A leucine in a surface loop, flanked in the sequence by a proline, a glycine and an arginine, gives this binding site a greasy spot among many charged residues. It belongs to the target, a RusA family crossover junction endodeoxyribonuclease from Oxalobacteraceae. The binder is a nanobody, numbered sequentially along its chain rather than by an antibody scheme.

Target sequence: MITLTLPIPPTINHYYGQRPRGGQYIKPAGIAFRVAVAEIVAAAQVEPLLGRVSLFAAIHPADRRRQDIDNRAKSLQDALTAAGVWLDDEQIDELHLVRREVVRRGLVRIVITEMKEAA

Starting nanobody: QVQLVESGGGLVQAGGSLRLSCAASGFTYGINAMAWYRQAPGKEREWVAAINSRTGSARYADSVKGRFTISRDNAKNTVYLQMNSLKPEDTAVYYCNVVVDLPSGYYRNYWGQGTQVTVSA

Computed backbone of the complex, before any changes:
Amino acid sequence: MITLTLPIPPTINHYYGQRPRGGQYIKPAGIAFRVAVAEIVAAAQVEPLLGRVSLFAAIHPADRRRQDIDNRAKSLQDALTAAGVWLDDEQIDELHLVRREVVRRGLVRIVITEMKEAA
Amino acid sequence: QVQLVESGGGLVQAGGSLRLSCAASGFTYGINAMAWYRQAPGKEREWVAAINSRTGSARYADSVKGRFTISRDNAKNTVYLQMNSLKPEDTAVYYCNVVVDLPSGYYRNYWGQGTQVTVSA
Repeated sequence: MITLTLPIPPTINHYYGQRPRGGQYIKPAGIAFRVAVAEIVAAAQVEPLLGRVSLFAAIHPADRRRQDIDNRAKSLQDALTAAGVWLDDEQIDELHLVRREVVRRGLVRIVITEMKEAA
Repeated sequence: QVQLVESGGGLVQAGGSLRLSCAASGFTYGINAMAWYRQAPGKEREWVAAINSRTGSARYADSVKGRFTISRDNAKNTVYLQMNSLKPEDTAVYYCNVVVDLPSGYYRNYWGQGTQVTVSA
């Protein structure tokens, strides 16, 4: 079981941009978030999970503005994948998103659970 | 009966290359991932590289990035570790690991018996 506190993920539209000739690029907010997640994951010295996983995310918004609960989920998953918590987010069988109370500057608290190893 | 057969270990001079193979047979369930671990004398087993069998996404430990490449032949259920620019600190027993999804929502690890890699100065 892995428990981390991360900066609030940017919404997907602030994480990725679109090139005029097609294809995606990562916007400055996305780059900043990826770097922050990579540093936190590296400090935890986590080897990649190789089995099926459940991701729980408690999202603490920075303010009371209306936001869809899932607008930050893809950014979160992509940054965790880039940080090497798992090999590929295809490994995620369960995704639990909850909105929690506003916290200054926002944050997300995550719990990652690997499925049990058989005896 | 599940079997993992590792090969390709040996003695090599620093700067040299080796290719490890692990042939997997007897699996009745889907393989989720295949990996290489290593253990040097007096140290804990450490992860080296892994590949997702469904997507081909690969990851490497920082100590081997740019020098080692993991690959898989899905038709043969065989995983390879191409090790280039070998260093004395790469000396270890290398273990093949296969992670299998079970119908119950559990997973199972299978381990090879290991192959020795020795890198001389």

That leucine is the target's Leu50, and the starting nanobody meets it with Ala33, Ala50 and Val99, from the binding loops CDR1, CDR2 and CDR3 respectively. All structures and binding changes here come from computational prediction, not from measurement. Each step makes a mutation in the parent, meaning the best design so far, and is judged against that parent.

Step 1. Asn52Thr changes a CDR2 asparagine that rests against the target's Leu87 and hydrogen bonds to its Glu90. Which better describes the variant in the prediction: a stronger binder than the parent, or a weaker one?

Result: A far weaker one, as predicted. The nanobody can no longer be placed reliably on the target. Threonine is shorter and branches near the backbone, so it probably cannot reach Glu90 as the amide does.

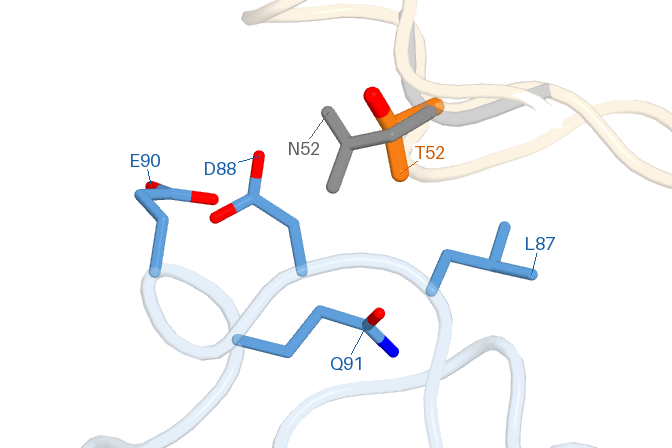
Asn52Thr, with the old side chain in gray, the new one in orange, and the target's Leu87, Asp88, Glu90 and Gln91 in blue. In every panel, a dashed line is a polar contact in that particular model; the text counts only contacts that most of the models share.

Step 2. Arg59Ile replaces a CDR2 arginine that hydrogen bonds to the target's backbone at Thr81 and Ala82 and lies along Gly84 and Leu87. Does it leave the predicted affinity intact?

Result: No, predicted affinity drops sharply, and no dependable binding arrangement emerges. Isoleucine offers nonpolar surface, but it lacks the reach and the hydrogen bond donors that this helix end on the target seems to require.

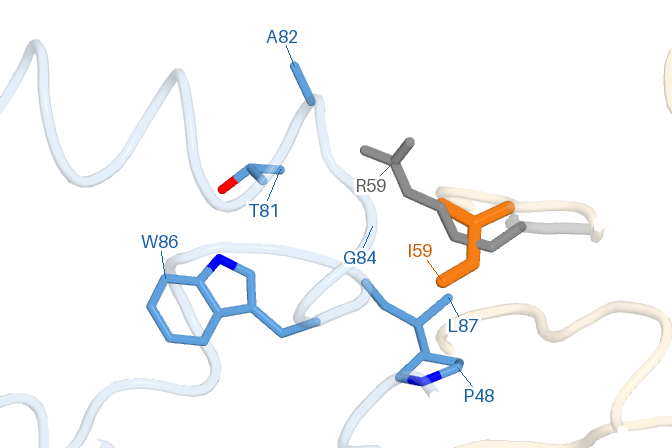
Arg59Ile beside the target's Thr81, Ala82, Gly84 and Leu87.

Step 3. Asp101Arg reverses the charge of a CDR3 residue lying against the target's Arg52. Is this expected to make the nanobody a weaker binder?

Result: Yes, a much weaker one is expected, and its position on the target becomes uncertain. A long, positive side chain next to Arg52 would plausibly bring both repulsion and crowding.

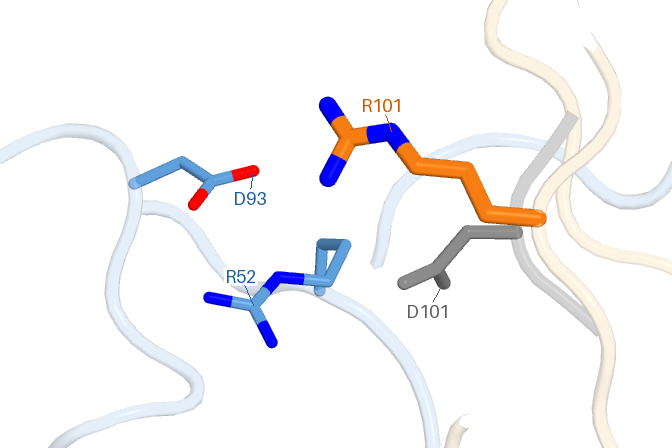
Asp101Arg, laid onto the parent's pose, with the target's Arg52 and Asp93.

Step 4. Asn52Asp puts a carboxylate in place of the CDR2 amide that contacts the target's Leu87 and Glu90. Is the variant modelled as a stronger or weaker binder than the parent?

Result: Far weaker in the model, with no trustworthy complex to inspect. Aspartate keeps the shape of asparagine but cannot donate a hydrogen bond to Glu90 and probably repels it. Together with the threonine result, this suggests that the amide itself matters.

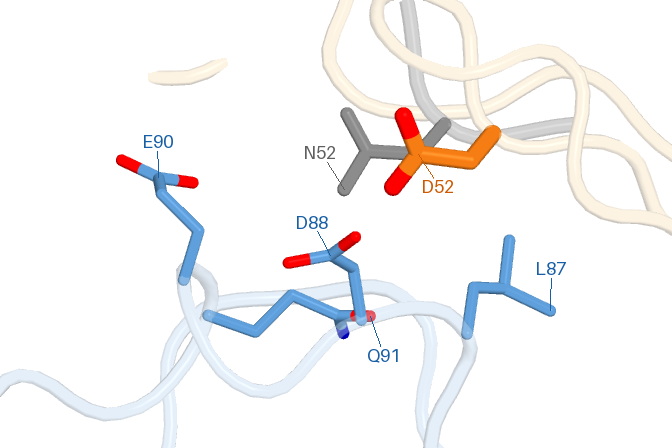
Asn52Asp near the target's Leu87, Asp88, Glu90 and Gln91.

Step 5. Arg59Phe sets an aromatic ring where the nanobody's arginine reaches past the target's Gly84 and Leu87 to the backbone of Thr81 and Ala82. What happens to predicted binding?

Result: It is predicted to get much weaker, and the docking is again unresolved. Neither phenylalanine nor isoleucine can stand in for arginine, which points to its backbone hydrogen bonds as the likely missing ingredient.

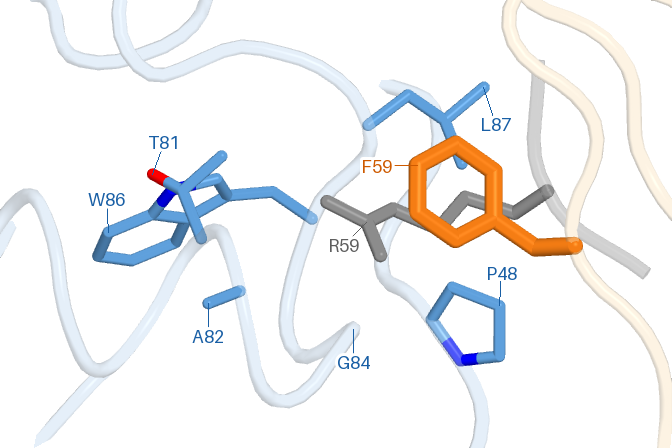
Arg59Phe with the target's Pro48, Thr81, Ala82, Gly84, Trp86 and Leu87.

Step 6. Tyr106Met trades a CDR3 ring, which leans on the target's Lys116 and Ala118, for a flexible chain. Is it tolerated without loss of computed affinity?

Result: Yes, with computed affinity about unchanged, so the parent keeps its tyrosine. Methionine covers the same target residues, suggesting that general nonpolar bulk is enough here.

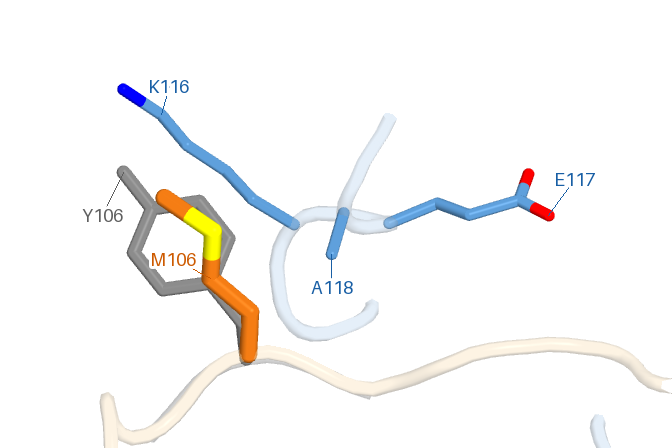
Tyr106Met alongside the target's Lys116, Glu117 and Ala118.

Step 7. Arg108Trp replaces a CDR3 arginine that hydrogen bonds to the backbone of Ala119, at the target's C terminus. Which better describes the predicted binding: stronger than the parent's, or weaker?

Result: Weaker by a wide margin, according to the prediction, which yields no convincing placement. The bulky ring may fit poorly, or the positive charge may be missed near the target's Glu117 and chain end.

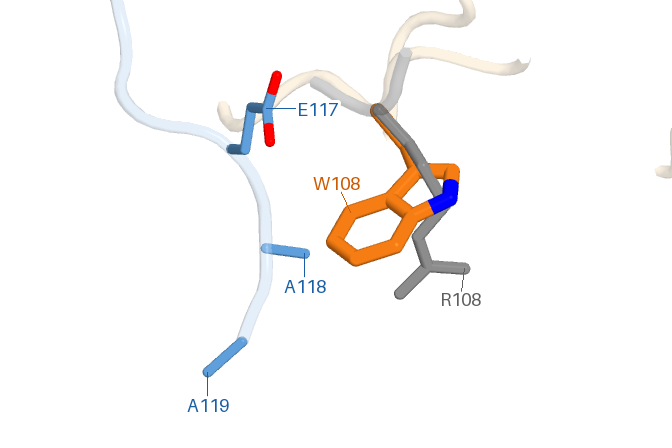
Arg108Trp next to the target's Glu117, Ala118 and Ala119.

Step 8. Tyr106Phe removes the hydroxyl from the CDR3 ring that touches the target's Lys116 and Ala118. Does the modelled affinity stay intact?

Result: Yes, modelled affinity is essentially intact, and the parent stays as it is. Phenylalanine keeps the same contacts, as methionine does, so the hydroxyl appears to contribute little.

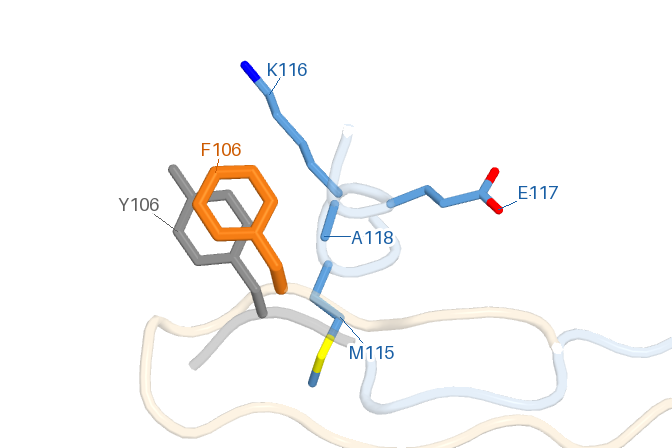
Tyr106Phe with the target's Met115, Lys116, Glu117 and Ala118.

Step 9. Arg54Ala cuts back a CDR2 arginine that lies against the target's Glu90 and forms a salt bridge with it, while also sitting near the target's positive Arg52. Would this make for a weaker predicted binder?

Result: Not weaker, just about equivalent in the prediction, and the mutation is not kept. Alanine only grazes Glu90. Relief from the repulsion with Arg52 may roughly pay for the lost contact and salt bridge.

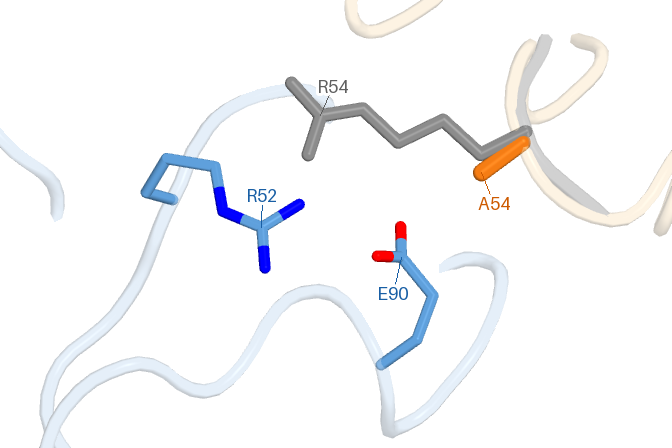
Arg54Ala near the target's Arg52 and Glu90.

Step 10. Arg54His puts an imidazole ring in place of that same arginine, paired with the target's Glu90 and close to its Arg52. Is the variant computed to be a stronger or weaker binder than the parent?

Result: Stronger, as computed, and it becomes the parent. Histidine stays in contact with Glu90, though without a salt bridge. Being mostly neutral, it probably eases the repulsion as alanine would, while keeping packing that alanine gives up.

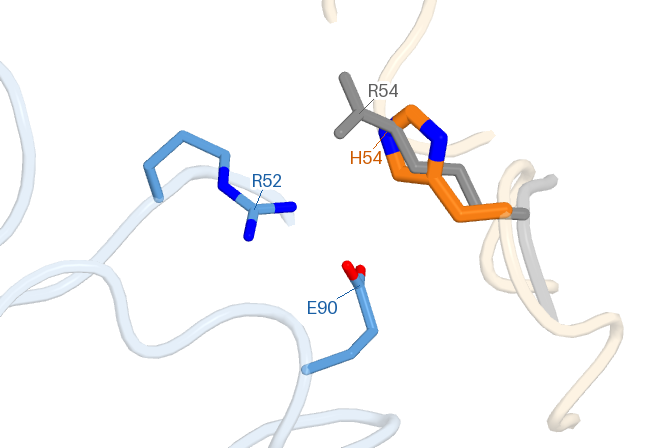
Arg54His with the target's Arg52 and Glu90.

Step 11. Tyr107Asn shrinks a CDR3 residue that lies along the target's Met115, Lys116 and Glu117 and pairs its backbone with those of Lys116 and Ala118. What happens to binding in the model?

Result: Modelled binding is roughly unchanged, and the tyrosine stays. Asparagine touches the target's Gly51 and Met115, hydrogen bonds to the backbone of Arg52 and Met115, and pairs its own backbone with Glu117. The nanobody's Tyr106 loses contact with the target's Ala118. The new polar contacts seem to balance what is lost.

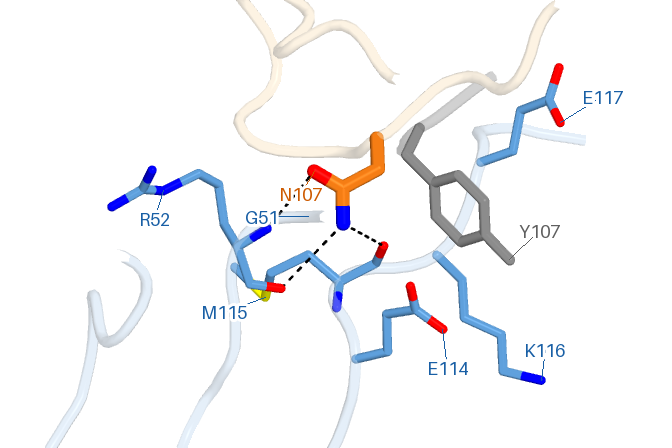
Tyr107Asn among the target's Gly51, Arg52 and Glu114 through Glu117.

Step 12. Ser57Met lengthens a small CDR2 residue that sits against the target's Asp88 and hydrogen bonds to it. Is it tolerated without loss of predicted affinity?

Result: No, predicted affinity is lost. Methionine makes only glancing contact with the target's Leu87 and Asp88. The nanobody's Arg108 regains a hydrogen bond to the target's Ala119 backbone, but that apparently cannot make up for losing a hydroxyl well suited to a carboxylate.

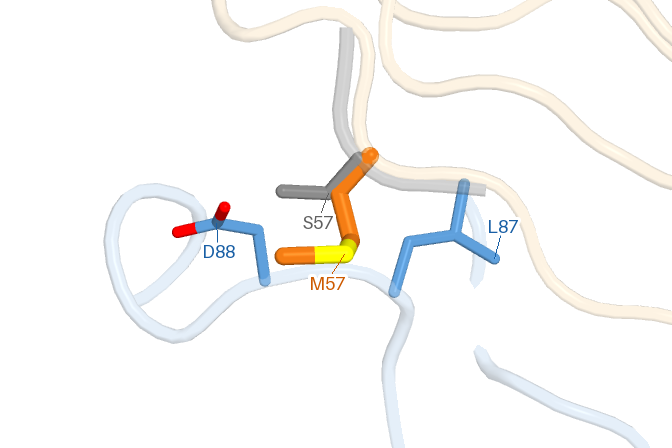
Ser57Met beside the target's Leu87 and Asp88.

Step 13. Asn109Asp gives a negative charge to a CDR3 residue that hydrogen bonds to the target's Glu117. Which does the prediction describe: a stronger binder than the parent, or a weaker one?

Result: A stronger predicted binder, and the mutation is carried forward. Asp109 switches partners to form a salt bridge with the target's Lys116. Its neighbors adjust: Leu102 now meets the target's Glu117, Tyr106 leaves Ala118 and gains Met115 and Glu117, and Tyr107 gives up its backbone bond to Lys116 and its packing against Glu117. The new charge pair is the likeliest cause. The same chemical swap at position 52 faces a glutamate, which may explain the opposite outcomes.

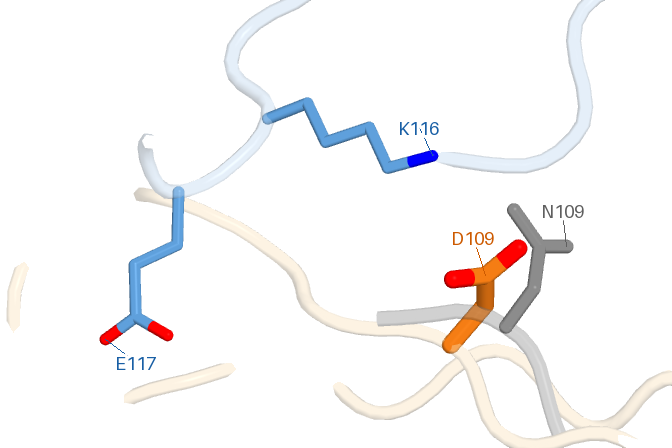
Asn109Asp with the target's Lys116 and Glu117.

Step 14. Ala58Thr enlarges a CDR2 residue that has no consistent contact with the target. Does it leave the expected affinity intact?

Result: Yes, expected affinity is about the same, and the parent is retained. Threonine also stays clear of the target. The nanobody's Tyr37 comes into contact with the target's Leu50, with no evident benefit.

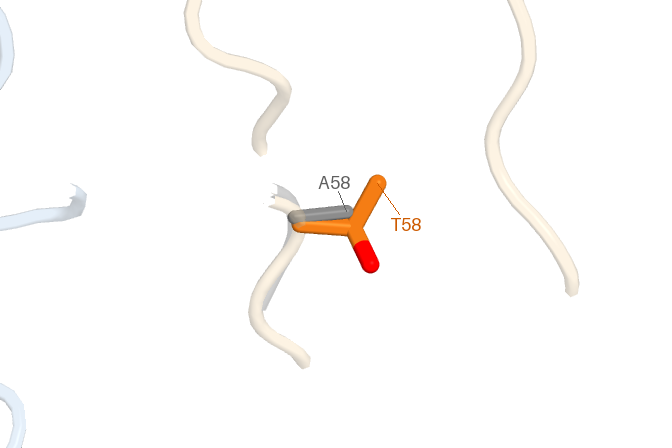
Ala58Thr, with no target residue close enough to be drawn.

Step 15. Asn32Ser shortens a CDR1 residue that hydrogen bonds to the target's Arg52 and to the backbone of its Leu50. Might this make the nanobody a weaker binder in the model?

Result: Not weaker; it is modelled as stronger, in fact, and becomes the parent. Serine makes no lasting contact with the target, so the contacts do not explain the gain. A hydrogen bond seen in a model is not necessarily a net benefit.

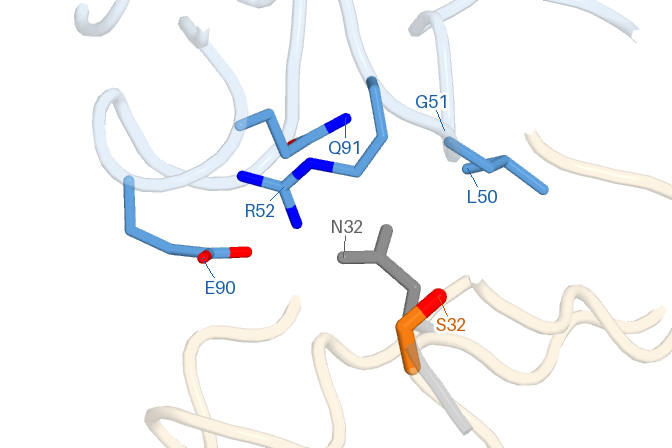
Asn32Ser with the target's Leu50, Gly51, Arg52, Glu90 and Gln91.

Step 16. Leu102His places a polar ring where a CDR3 leucine rests on the target's Glu117. Is the variant predicted to be a stronger or weaker binder than the parent?

Result: Weaker, by prediction. Histidine scarcely reaches Glu117, and although the nanobody's Arg108 gains contact there, its Asp101 no longer lies against the target's Arg52. Leucine may help hold this part of CDR3 in shape.

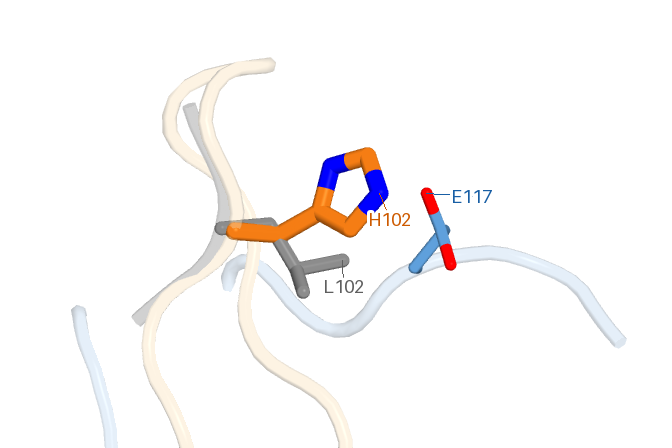
Leu102His next to the target's Glu117.

Step 17. Asp101Ser removes the charge from a CDR3 residue that, in the current parent, both touches the target's Arg52 and forms a salt bridge with it. What happens to computed binding?

Result: Computed binding gets weaker. Serine only brushes Arg52, and the salt bridge is gone. Since both a neutral residue and, earlier, a positive one fare worse than aspartate, the negative charge probably matters.

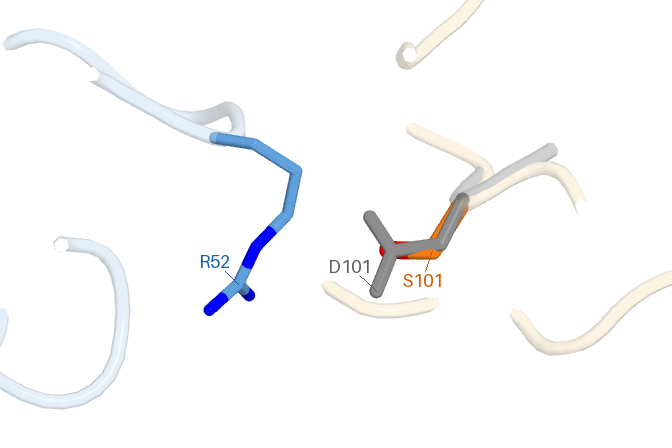
Asp101Ser beside the target's Arg52.

Step 18. Ala33Gln puts a longer, polar side chain where a CDR1 methyl group meets the target's Leu50. Is it tolerated without loss of modelled affinity?

Result: No, modelled affinity falls steeply. Glutamine still touches Leu50 and adds hydrogen bonds to that residue's backbone and to the target's Gln91. In CDR2, however, Asn52 and Thr55 lose their packing against the target's Glu90, as does Ser57 against Asp88. The larger residue probably wedges CDR2 away from the acidic loop.

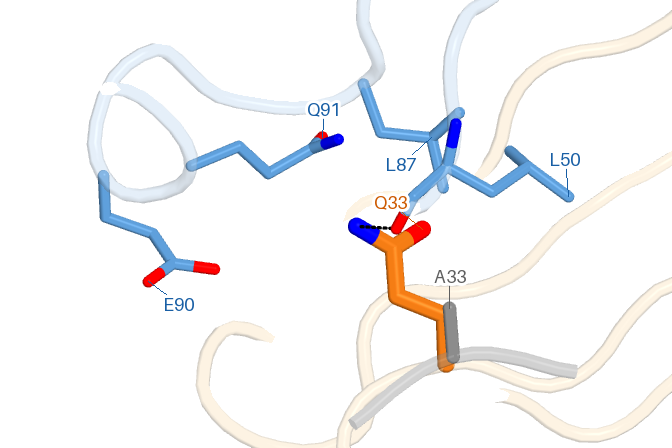
Ala33Gln among the target's Leu50, Leu87, Glu90 and Gln91.

The best design overall carries Asn32Ser, Arg54His and Asn109Asp. It is predicted to bind far better than the starting nanobody, and its interface is modelled with confidence.

Final nanobody: QVQLVESGGGLVQAGGSLRLSCAASGFTYGISAMAWYRQAPGKEREWVAAINSHTGSARYADSVKGRFTISRDNAKNTVYLQMNSLKPEDTAVYYCNVVVDLPSGYYRDYWGQGTQVTVSA

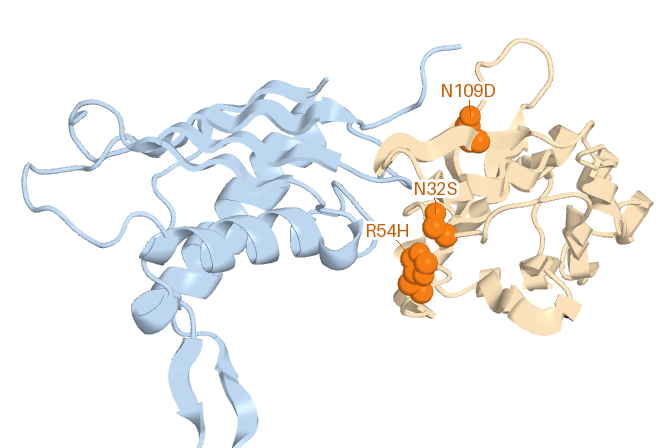
The whole final complex, with the target in pale blue, the nanobody in pale orange and the side chains that differ from the start as orange spheres.

Against this target, the predictions favor compact, neutral hydrogen bond donors facing its Asp88 and Glu90, supplied here by the nanobody's Asn52, Thr55 and Ser57. Nearby, histidine suits position 54 better than arginine or alanine, and Arg59 reaches the target's backbone at Thr81. Around the target's Leu50, the favored nanobody residues are small: Ala33 and Ser32. The nanobody's Val99, Ala50 and Trp47 add contact with the target's Leu50, Leu87 and Pro48 respectively, although these positions, like Thr55, are untested.

In CDR3, the predictions favor complementary charges: Asp101 for the target's Arg52, Asp109 for its Lys116, and Arg108 for its Glu117, with nonpolar Leu102 alongside. There is more freedom at position 106, which accepts methionine or phenylalanine, and at 107, which accepts asparagine. The changes they disfavor in the nanobody are threonine or an acid at 52, hydrophobic replacements at 57, 59 or 108, loss of the negative charge at 101, a polar ring at 102, and extra bulk at 33, even when that bulk brings new hydrogen bonds.